# Fitting a nanobody to a DUF488 protein

A lone tryptophan is the only aromatic residue in this mostly helical site on a DUF488 domain-containing protein. The binder is a nanobody, numbered sequentially along its chain. All structures and binding effects here come from computer prediction, not laboratory testing.

Target sequence: MGIRIVRLGSERSPDEGPRIGTVRRPPRGVPRTEFARQNWYDLWYPNLAPSVETMKLGQQAGDAAKWQIFAKRFLAEMRQPDAARTIALLATLSHHANFSLGCYCQDESRCHRSILRTLLKDCQASILS

Starting nanobody: QVQLQESGGGLVQAGGSLRLSCAASGTIFRLYLMGWYRQAPGKEREFVATILGAEPRNYADSVKGRFTISRDNAKNTVYLQMNSLKPEDTAVYYCAVYAPSRSNPYKFTDYWGQGTQVTVSS

Here is the predicted structure of the unmutated complex.
């Protein structure tokens, strides 16, 4: 039982469970009825995505110095009560169910899902990949 | 309140190595973004390296491939291994952590150490 951290749109693992899109925008040019079939996500959950302002910093983060500023901003956002409580809830459920969290970025190391992975590990989540 | 104590600075010849340590007081350091910054005389403090948890490591271009940041969560300590040192690396090196403020657990701020001098002679 556990969480997979995935790129949205990637092939599903056999026992992945629900795919949760931690993104602020839906995939461009895809009808809503196709989101699950095309492996984007089964549930939209923007509350674990960067705010619009923080996303702008990430889009402009062409270097390591700008990335660390983005990481600070997103970390502070994820420490707010609603996000922090959701992360704790998901970490607890990960011992009893399979599901995934994802975002669109190709490189996890420069995407907010890398920060979510760390926060879930700190809450002792079962993380499969 | 978070307190940081750096050590390991000193004088070294160009091409040499140093390892900086930053011992932190507190309970949960793998959650917080920790890092190293440096300030040469007459210049602004600049980013060197950061680490979040064990995996996401991030380096300034000027040190990439020469410096390695790591942490030991059991000792609440972050390290900076500096290899192939150049005179341009001469600066005061500061350890920092981005963590909740004392007055509001949902407001984050940077906590800084006192700094340790690194001098690289040619």
């Amino acid at each position: 039982m556990g969480i997979r951290i995935v790129r949205l749109g990637s092939e599903r693992s056999p026992d992945e469970g629900p795919r949760i899109g931690t993104v602020r925008r839906p995939p461009r040019g895809v009808p809503r009825t196709e989101f699950a079939r095309q492996n984007w996500y089964d549930l939209w959950y923007p509350n674990l995505a960067p705010s619009v302002e923080t996303m702008k910093l990430g889009q402009q983060a062409g270097d390591a110095a700008k990335w660390q500023i983005f990481a600070k901003r997103f970390l502070a956002e994820m420490r707010q009560p609603d996000a922090a409580r959701t992360i704790a809830l998901l970490a607890t459920l990960s011992h009893h169910a399979n599901f995934s969290l994802g975002c669109y970025c190709q490189d996890e190391s420069r995407c907010h899902r890398s920060i979510l992975r760390t926060l879930l590990k700190d809450c002792q989540a079962s993380i499969l990949s | 309140q978070v307190q940081l104590q750096e050590s390991g600075g000193g004088l070294v010849q160009a091409g040499g190595s140093l390892r900086l340590s930053c011992a932190a007081s507190g309970t949960i350091f793998r959650l917080y973004l920790m890092g190293w910054y440096r300030q040469a005389p007459g210049k602004e403090r600049e980013f060197v390296a950061t680490i979040l948890g064990a995996e996401p490591r991030n380096y300034a271009d000027s040190v990439k491939g020469r410096f390695t940041i790591s942490r030991d969560n059991a000792k609440n300590t972050v390290y900076l291994q500096m290899n192939s040192l150049k005179p341009e690396d001469t600066a005061v090196y500061y350890c920092a952590v981005y963590a909740p403020s004392r007055s509001n657990p949902y407001k984050f701020t940077d906590y800084w150490g006192q700094g340790t001098q690194v001098t690289v002679s040619s």

## CDR2 and CDR3 against the helices

Before I order p.Arg57Thr with p.Phe108Leu, do they hurt predicted binding? No, they help, and both carry forward. In CDR3, Leu108 keeps the phenylalanine's packing against target Ala76 and Arg79 and adds Leu75, suggesting that a branched aliphatic side chain fits well. Binder position 57 has no stable contact either way, but the credit cannot be divided.

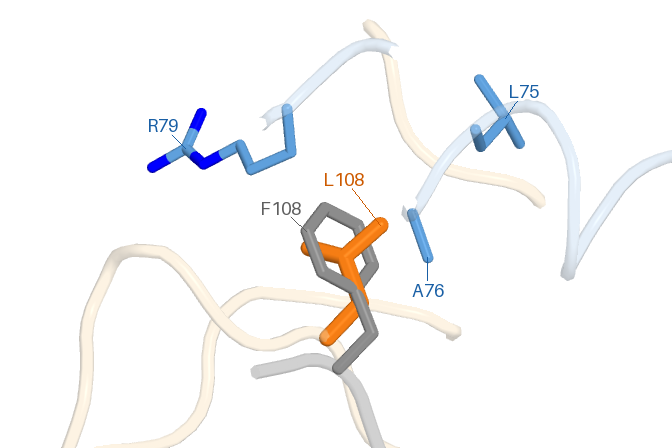
The p.Phe108Leu substitution beside target Leu75, Ala76 and Arg79, with the old side chain gray, the new orange and the target blue. Each close-up shows one of several predicted models, with close polar atoms joined by dashes; only those that persist from model to model count as bonds in the text.

What are p.Leu52Phe, p.Tyr59Leu and p.Tyr98Arg likely to do to binding? Likely diminish it greatly. No reliable complex emerges. Binder Leu52 normally nestles against target Leu75, Ile115 and Thr118, while Tyr59 only grazes the target. Binder Tyr98 lies against target Lys72 and Leu75, where arginine might meet charge repulsion.

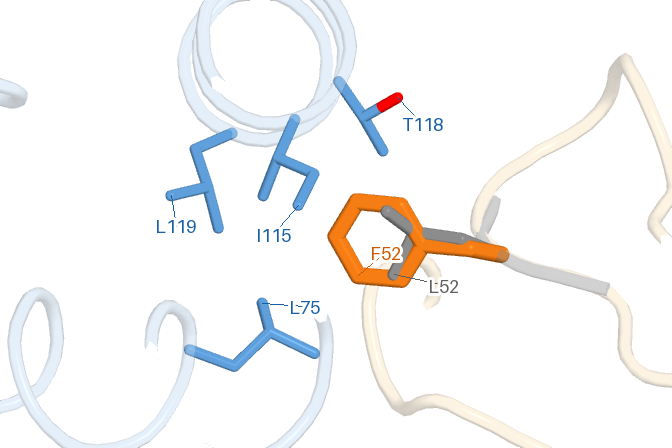
The p.Leu52Phe substitution, overlaid on the earlier pose, near target Leu75, Ile115 and Thr118.

Can the p.Leu52Gln and p.Gly53Leu variant out-bind the best design so far? No, it is predicted to fall short. In CDR2, Gln52 trades hydrophobic packing for a hydrogen bond to target Thr118, and Leu53 reaches Thr118 and Asp122. Framework Tyr37 loses target Gln68. Here the gains apparently do not cover the losses.

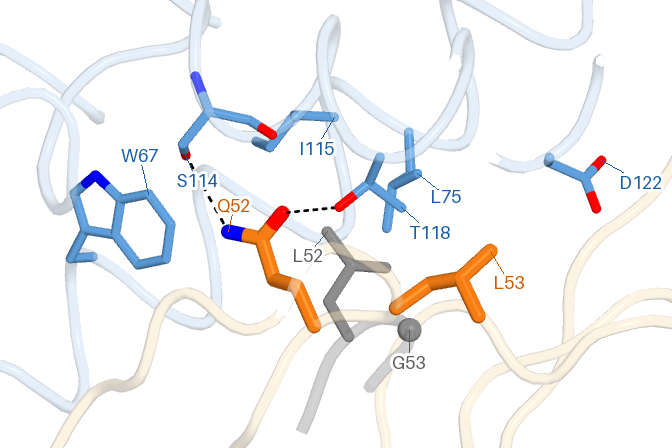
The p.Leu52Gln and p.Gly53Leu substitutions near target Ile115, Thr118 and Asp122.

## CDR1 and its neighboring loops

Would ordering p.Arg30Tyr with p.Tyr106Asn cost me affinity? Yes, modelled binding suffers. Binder position 30 only brushes target Asp122 in either form. Asn106 loses the tyrosine's packing on target Pro81 and its backbone hydrogen bond to Gln80, which may contribute.

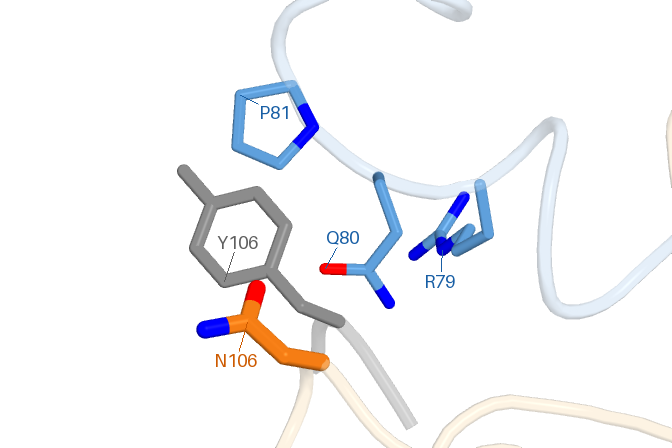
The p.Tyr106Asn substitution beside target Arg79, Gln80 and Pro81.

What should I expect from p.Tyr32Trp with p.Tyr98His? A large drop in predicted binding. The nanobody finds no dependable placement. Binder Tyr32 only skims target Arg79 at this stage, whereas Tyr98 bonds to the backbone of target Lys72, a reach the shorter histidine may lack.

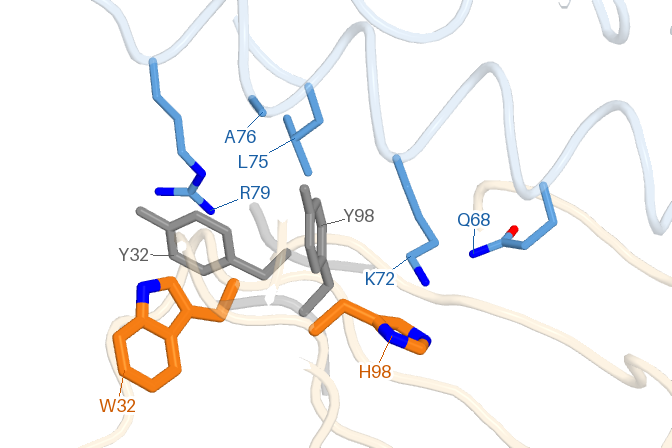
The p.Tyr98His and p.Tyr32Trp substitutions near target Lys72, Leu75 and Arg79.

Can p.Leu31Asp with p.Pro56Thr beat the best design so far? Yes, by prediction, and both are kept. Binder Thr56 offers a hydroxyl that proline lacks and bonds to target Thr118, while binder Thr50 and Asn58 take over Gln68 from Tyr37. These gains may outweigh Asp31, which replaces packing on target Asp122 with a nearby like charge.

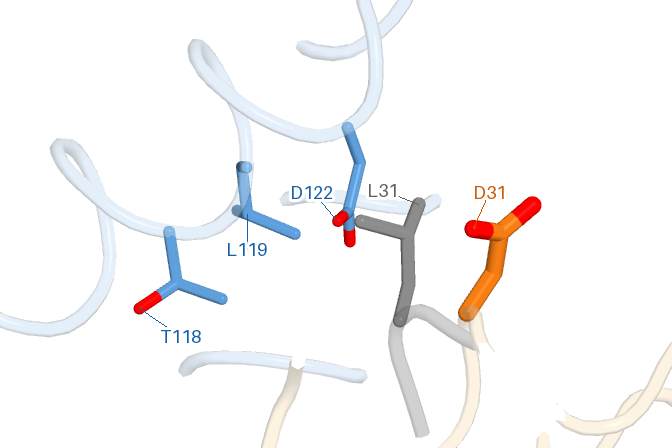
The p.Leu31Asp substitution near target Thr118, Leu119 and Asp122.

## Around target Thr118

Before p.Leu52Gln and p.Lys107Arg go on the order sheet, do they hurt? Yes, predicted binding weakens. Binder Gln52 sits against target Leu75 and Thr118 as leucine does, but its amide gains no hydrogen bond. Binder Thr50 and Asn58 lose their bonds to target Gln68, and position 107 has no stable contact.

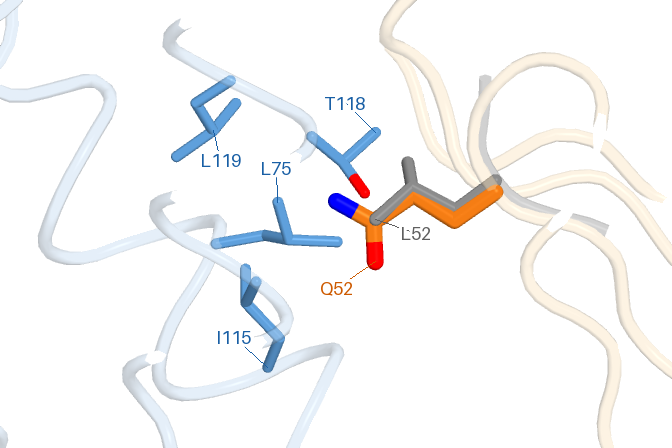
The p.Leu52Gln substitution among target Leu75, Ile115 and Thr118.

What is p.Leu52Gln likely to do alongside p.Asn104Asp? Likely weaken binding sharply. Binder Gln52 keeps target Thr118 but loses Leu75, again without a hydrogen bond, and binder Leu33 leaves target Lys72. Position 104 in CDR3 has no lasting contact before or after.

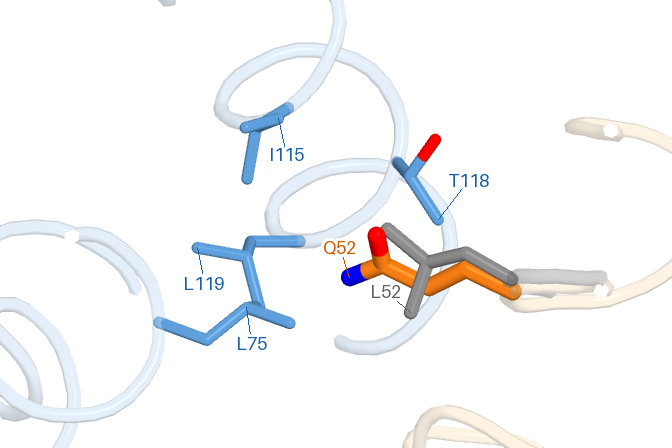
The p.Leu52Gln substitution near target Leu75, Thr118 and Leu119.

Can a design with p.Asp31Asn and p.Leu52Ser come out ahead? No, it is predicted to fall far short. No trustworthy complex forms. Removing the charge near target Asp122 looks harmless, but serine is probably too small to replace leucine against target Leu75 and Thr118.

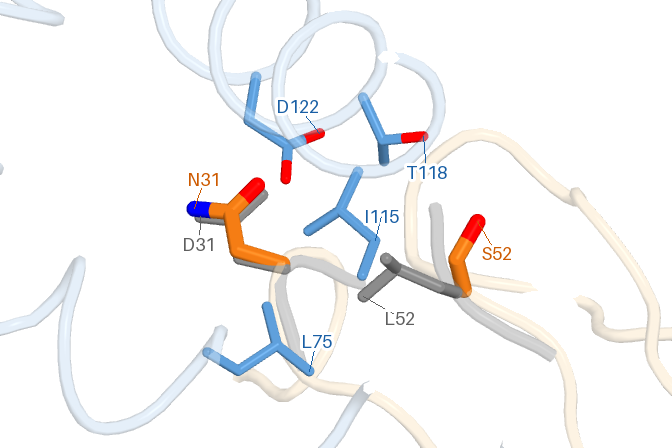
The p.Asp31Asn and p.Leu52Ser substitutions, overlaid on the earlier pose, near target Leu75, Thr118 and Asp122.

If I order p.Leu52Gln, p.Gly53Leu and p.Asn104Asp together, does binding suffer? No, it is predicted to improve, and all three stay. Binder Gln52 now bonds to target Ser114 and Thr118. Leu53 covers target Thr118, Lys121 and Asp122, which glycine hardly reaches, and binder Arg30 forms a salt bridge with Asp122.

The same design without Leu53 fares far worse, so leucine makes the difference here, perhaps by positioning the glutamine. Context matters too: the pair loses earlier, without binder Asp31, Thr56 and Asp104, the last of which still has no stable contact.

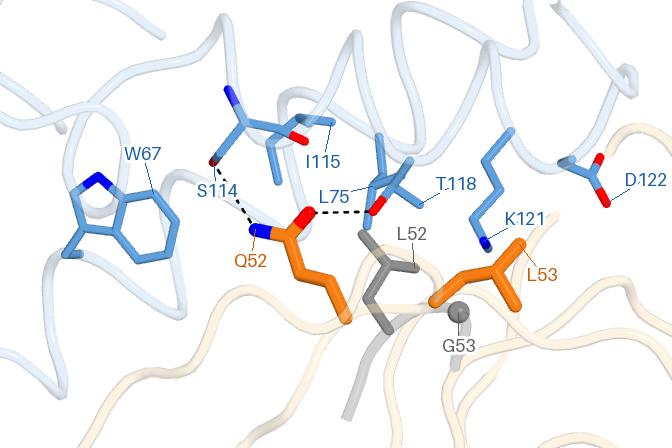
The p.Leu52Gln and p.Gly53Leu substitutions beside target Ser114, Thr118, Lys121 and Asp122.

## Across the face, from target Trp67 to Asp122

What are p.Asn58Gly, p.Tyr98Phe and p.Leu108Lys likely to do? Likely diminish binding severely. The placement becomes unreliable. Glycine removes the side chain lying against target Trp67, phenylalanine lacks the hydroxyl to bond with Lys72's backbone, and lysine brings positive charge toward Arg79. Any could be responsible.

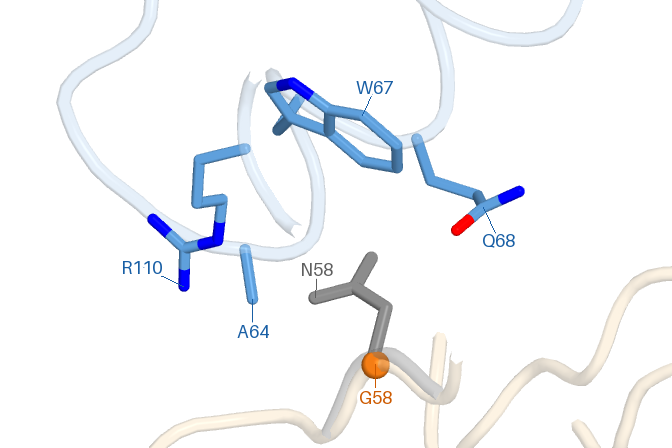
The p.Asn58Gly substitution, overlaid on the earlier pose, near target Ala64, Trp67 and Gln68.

Can p.Asp31Leu with p.Glu55Gly out-bind the best design so far? Yes, in the prediction, and both carry forward. Neither binder position holds a stable contact before or after, so direct contacts do not explain the gain. Elsewhere, binder Asn58 gains a hydrogen bond to target Arg110 and Leu53 loses Lys121.

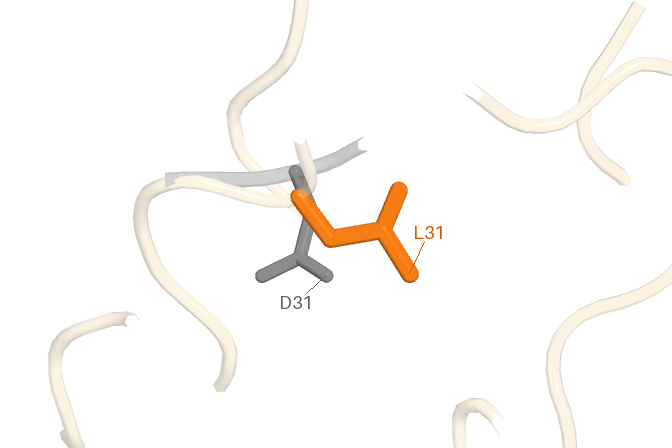
The p.Asp31Leu substitution, with no target residue close enough to draw.

Before I order p.Gln52Leu, p.Thr56Asn and p.Tyr106Asp, do they hurt? Yes, computed binding suffers badly. Binder Leu52 touches target Ile115 but cannot make glutamine's bonds to Ser114 and Thr118, and Asn56 loses target Ser109. Binder Asp106 gains a backbone bond to target Arg79, apparently too little to compensate.

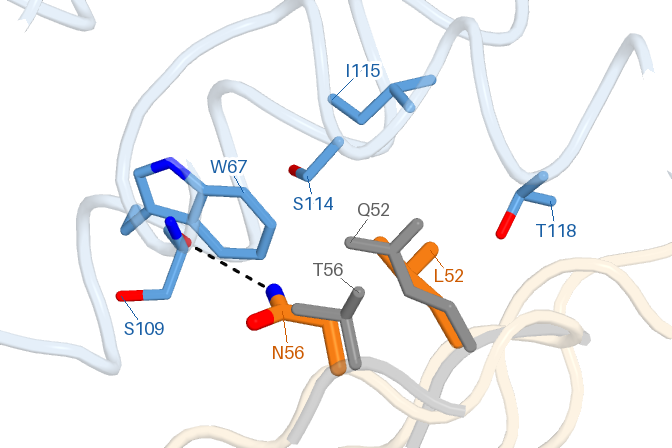
The p.Gln52Leu and p.Thr56Asn substitutions near target Ser109, Ser114 and Thr118.

What is the likely effect of p.Tyr32Thr, p.Thr56Ile and p.Pro105Ser? Much weaker predicted binding. Binder Tyr32 by now spans target Leu75, Arg79, Thr118, Leu119 and Asp122, hydrogen bonding to both charged residues, while threonine reaches only Thr118. Binder positions 56 and 105 keep their contacts, making the lost ring the main suspect.

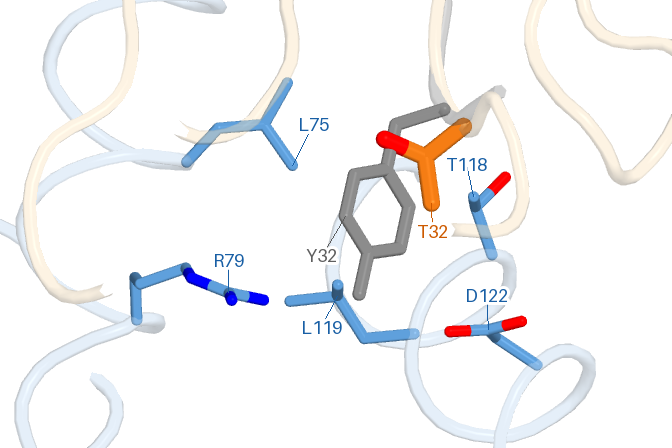
The p.Tyr32Thr substitution among target Leu75, Arg79, Leu119 and Asp122.

Can the p.Tyr32Lys, p.Leu33Gly and p.Tyr98Asp variant do better? No, it is predicted to trail far behind. No credible complex remains. All three original side chains rest on target Leu75, and two charged residues and a glycine probably cover that hydrophobic surface poorly.

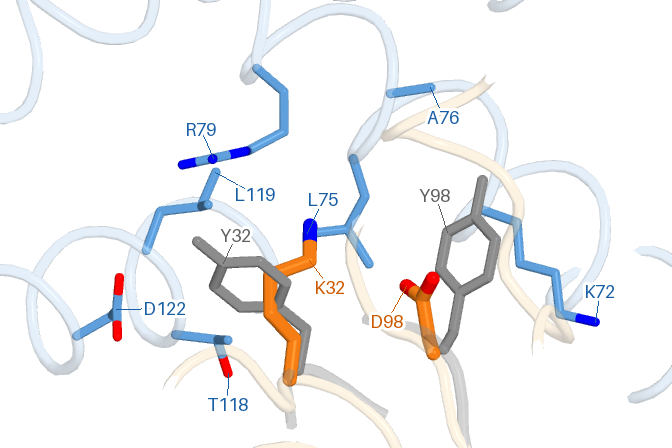
The p.Tyr32Lys and p.Tyr98Asp substitutions, overlaid on the earlier pose, near target Lys72, Leu75 and Asp122.

Would ordering p.Gln52Leu with p.Leu53Gly cost affinity? Yes, predicted binding falls. Restoring these starting residues gains contact with target Ile115 but gives up the bonds to Ser114 and Thr118 and the packing on Asp122. This supports the idea that glutamine and leucine work together in this background.

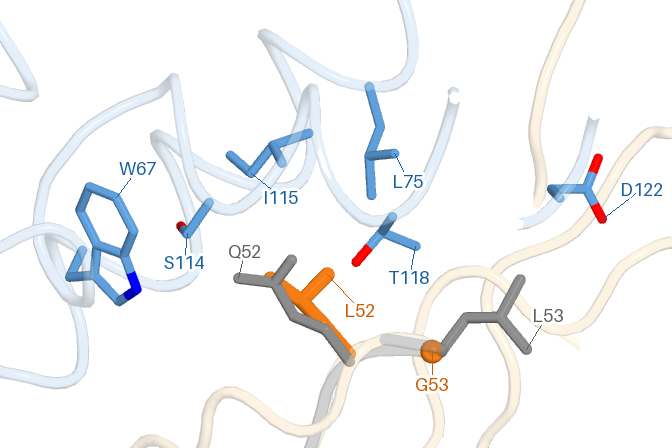
The p.Gln52Leu and p.Leu53Gly substitutions near target Ser114, Ile115, Thr118 and Asp122.

## The whole interface

The best design overall carries p.Leu52Gln, p.Gly53Leu, p.Glu55Gly, p.Pro56Thr, p.Arg57Thr, p.Asn104Asp and p.Phe108Leu, with Leu31 restored. It is predicted to bind far better than the start, through a confidently modelled interface.

Final nanobody: QVQLQESGGGLVQAGGSLRLSCAASGTIFRLYLMGWYRQAPGKEREFVATIQLAGTTNYADSVKGRFTISRDNAKNTVYLQMNSLKPEDTAVYYCAVYAPSRSDPYKLTDYWGQGTQVTVSS

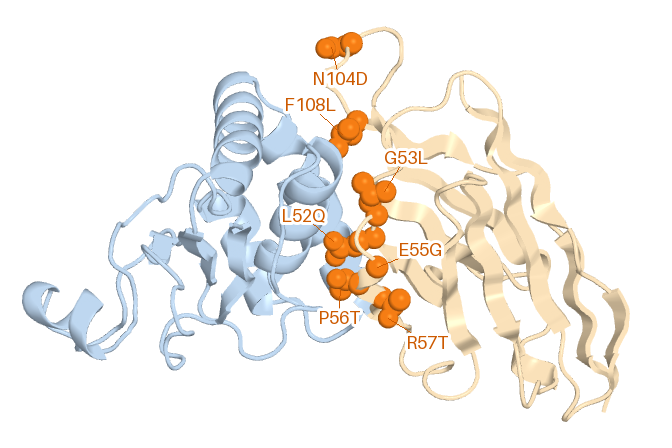
The final complex, with the target pale blue, the binder pale orange and side chains that differ from the start as orange spheres.

The predictions favor covering target Leu75 with aromatic and aliphatic side chains: binder Tyr32, Leu33, Tyr98 and Leu108. The tyrosines also supply hydrogen bonds, Tyr32 to target Arg79 and Asp122, and Tyr98 to the backbone of Lys72. Every design replacing either fares far worse, though always with other substitutions present.

Around target Ser114 and Thr118, they favor a hydrogen-bonding Gln52 supported by a hydrophobic Leu53. Small polar binder residues serve the neighboring surface: Thr50 at target Gln68, Thr56 at Ser109 and Ser114, and Asn58 at Trp67 and Arg110. Framework Phe47 rests on target Ala64, Ala65 and Gln68, while binder Arg30 and Asp110 form salt bridges with target Asp122 and Lys72, respectively.

The predictions argue against losing either tyrosine, placing charged side chains over target Leu75, or using glutamine at binder position 52 without leucine beside it.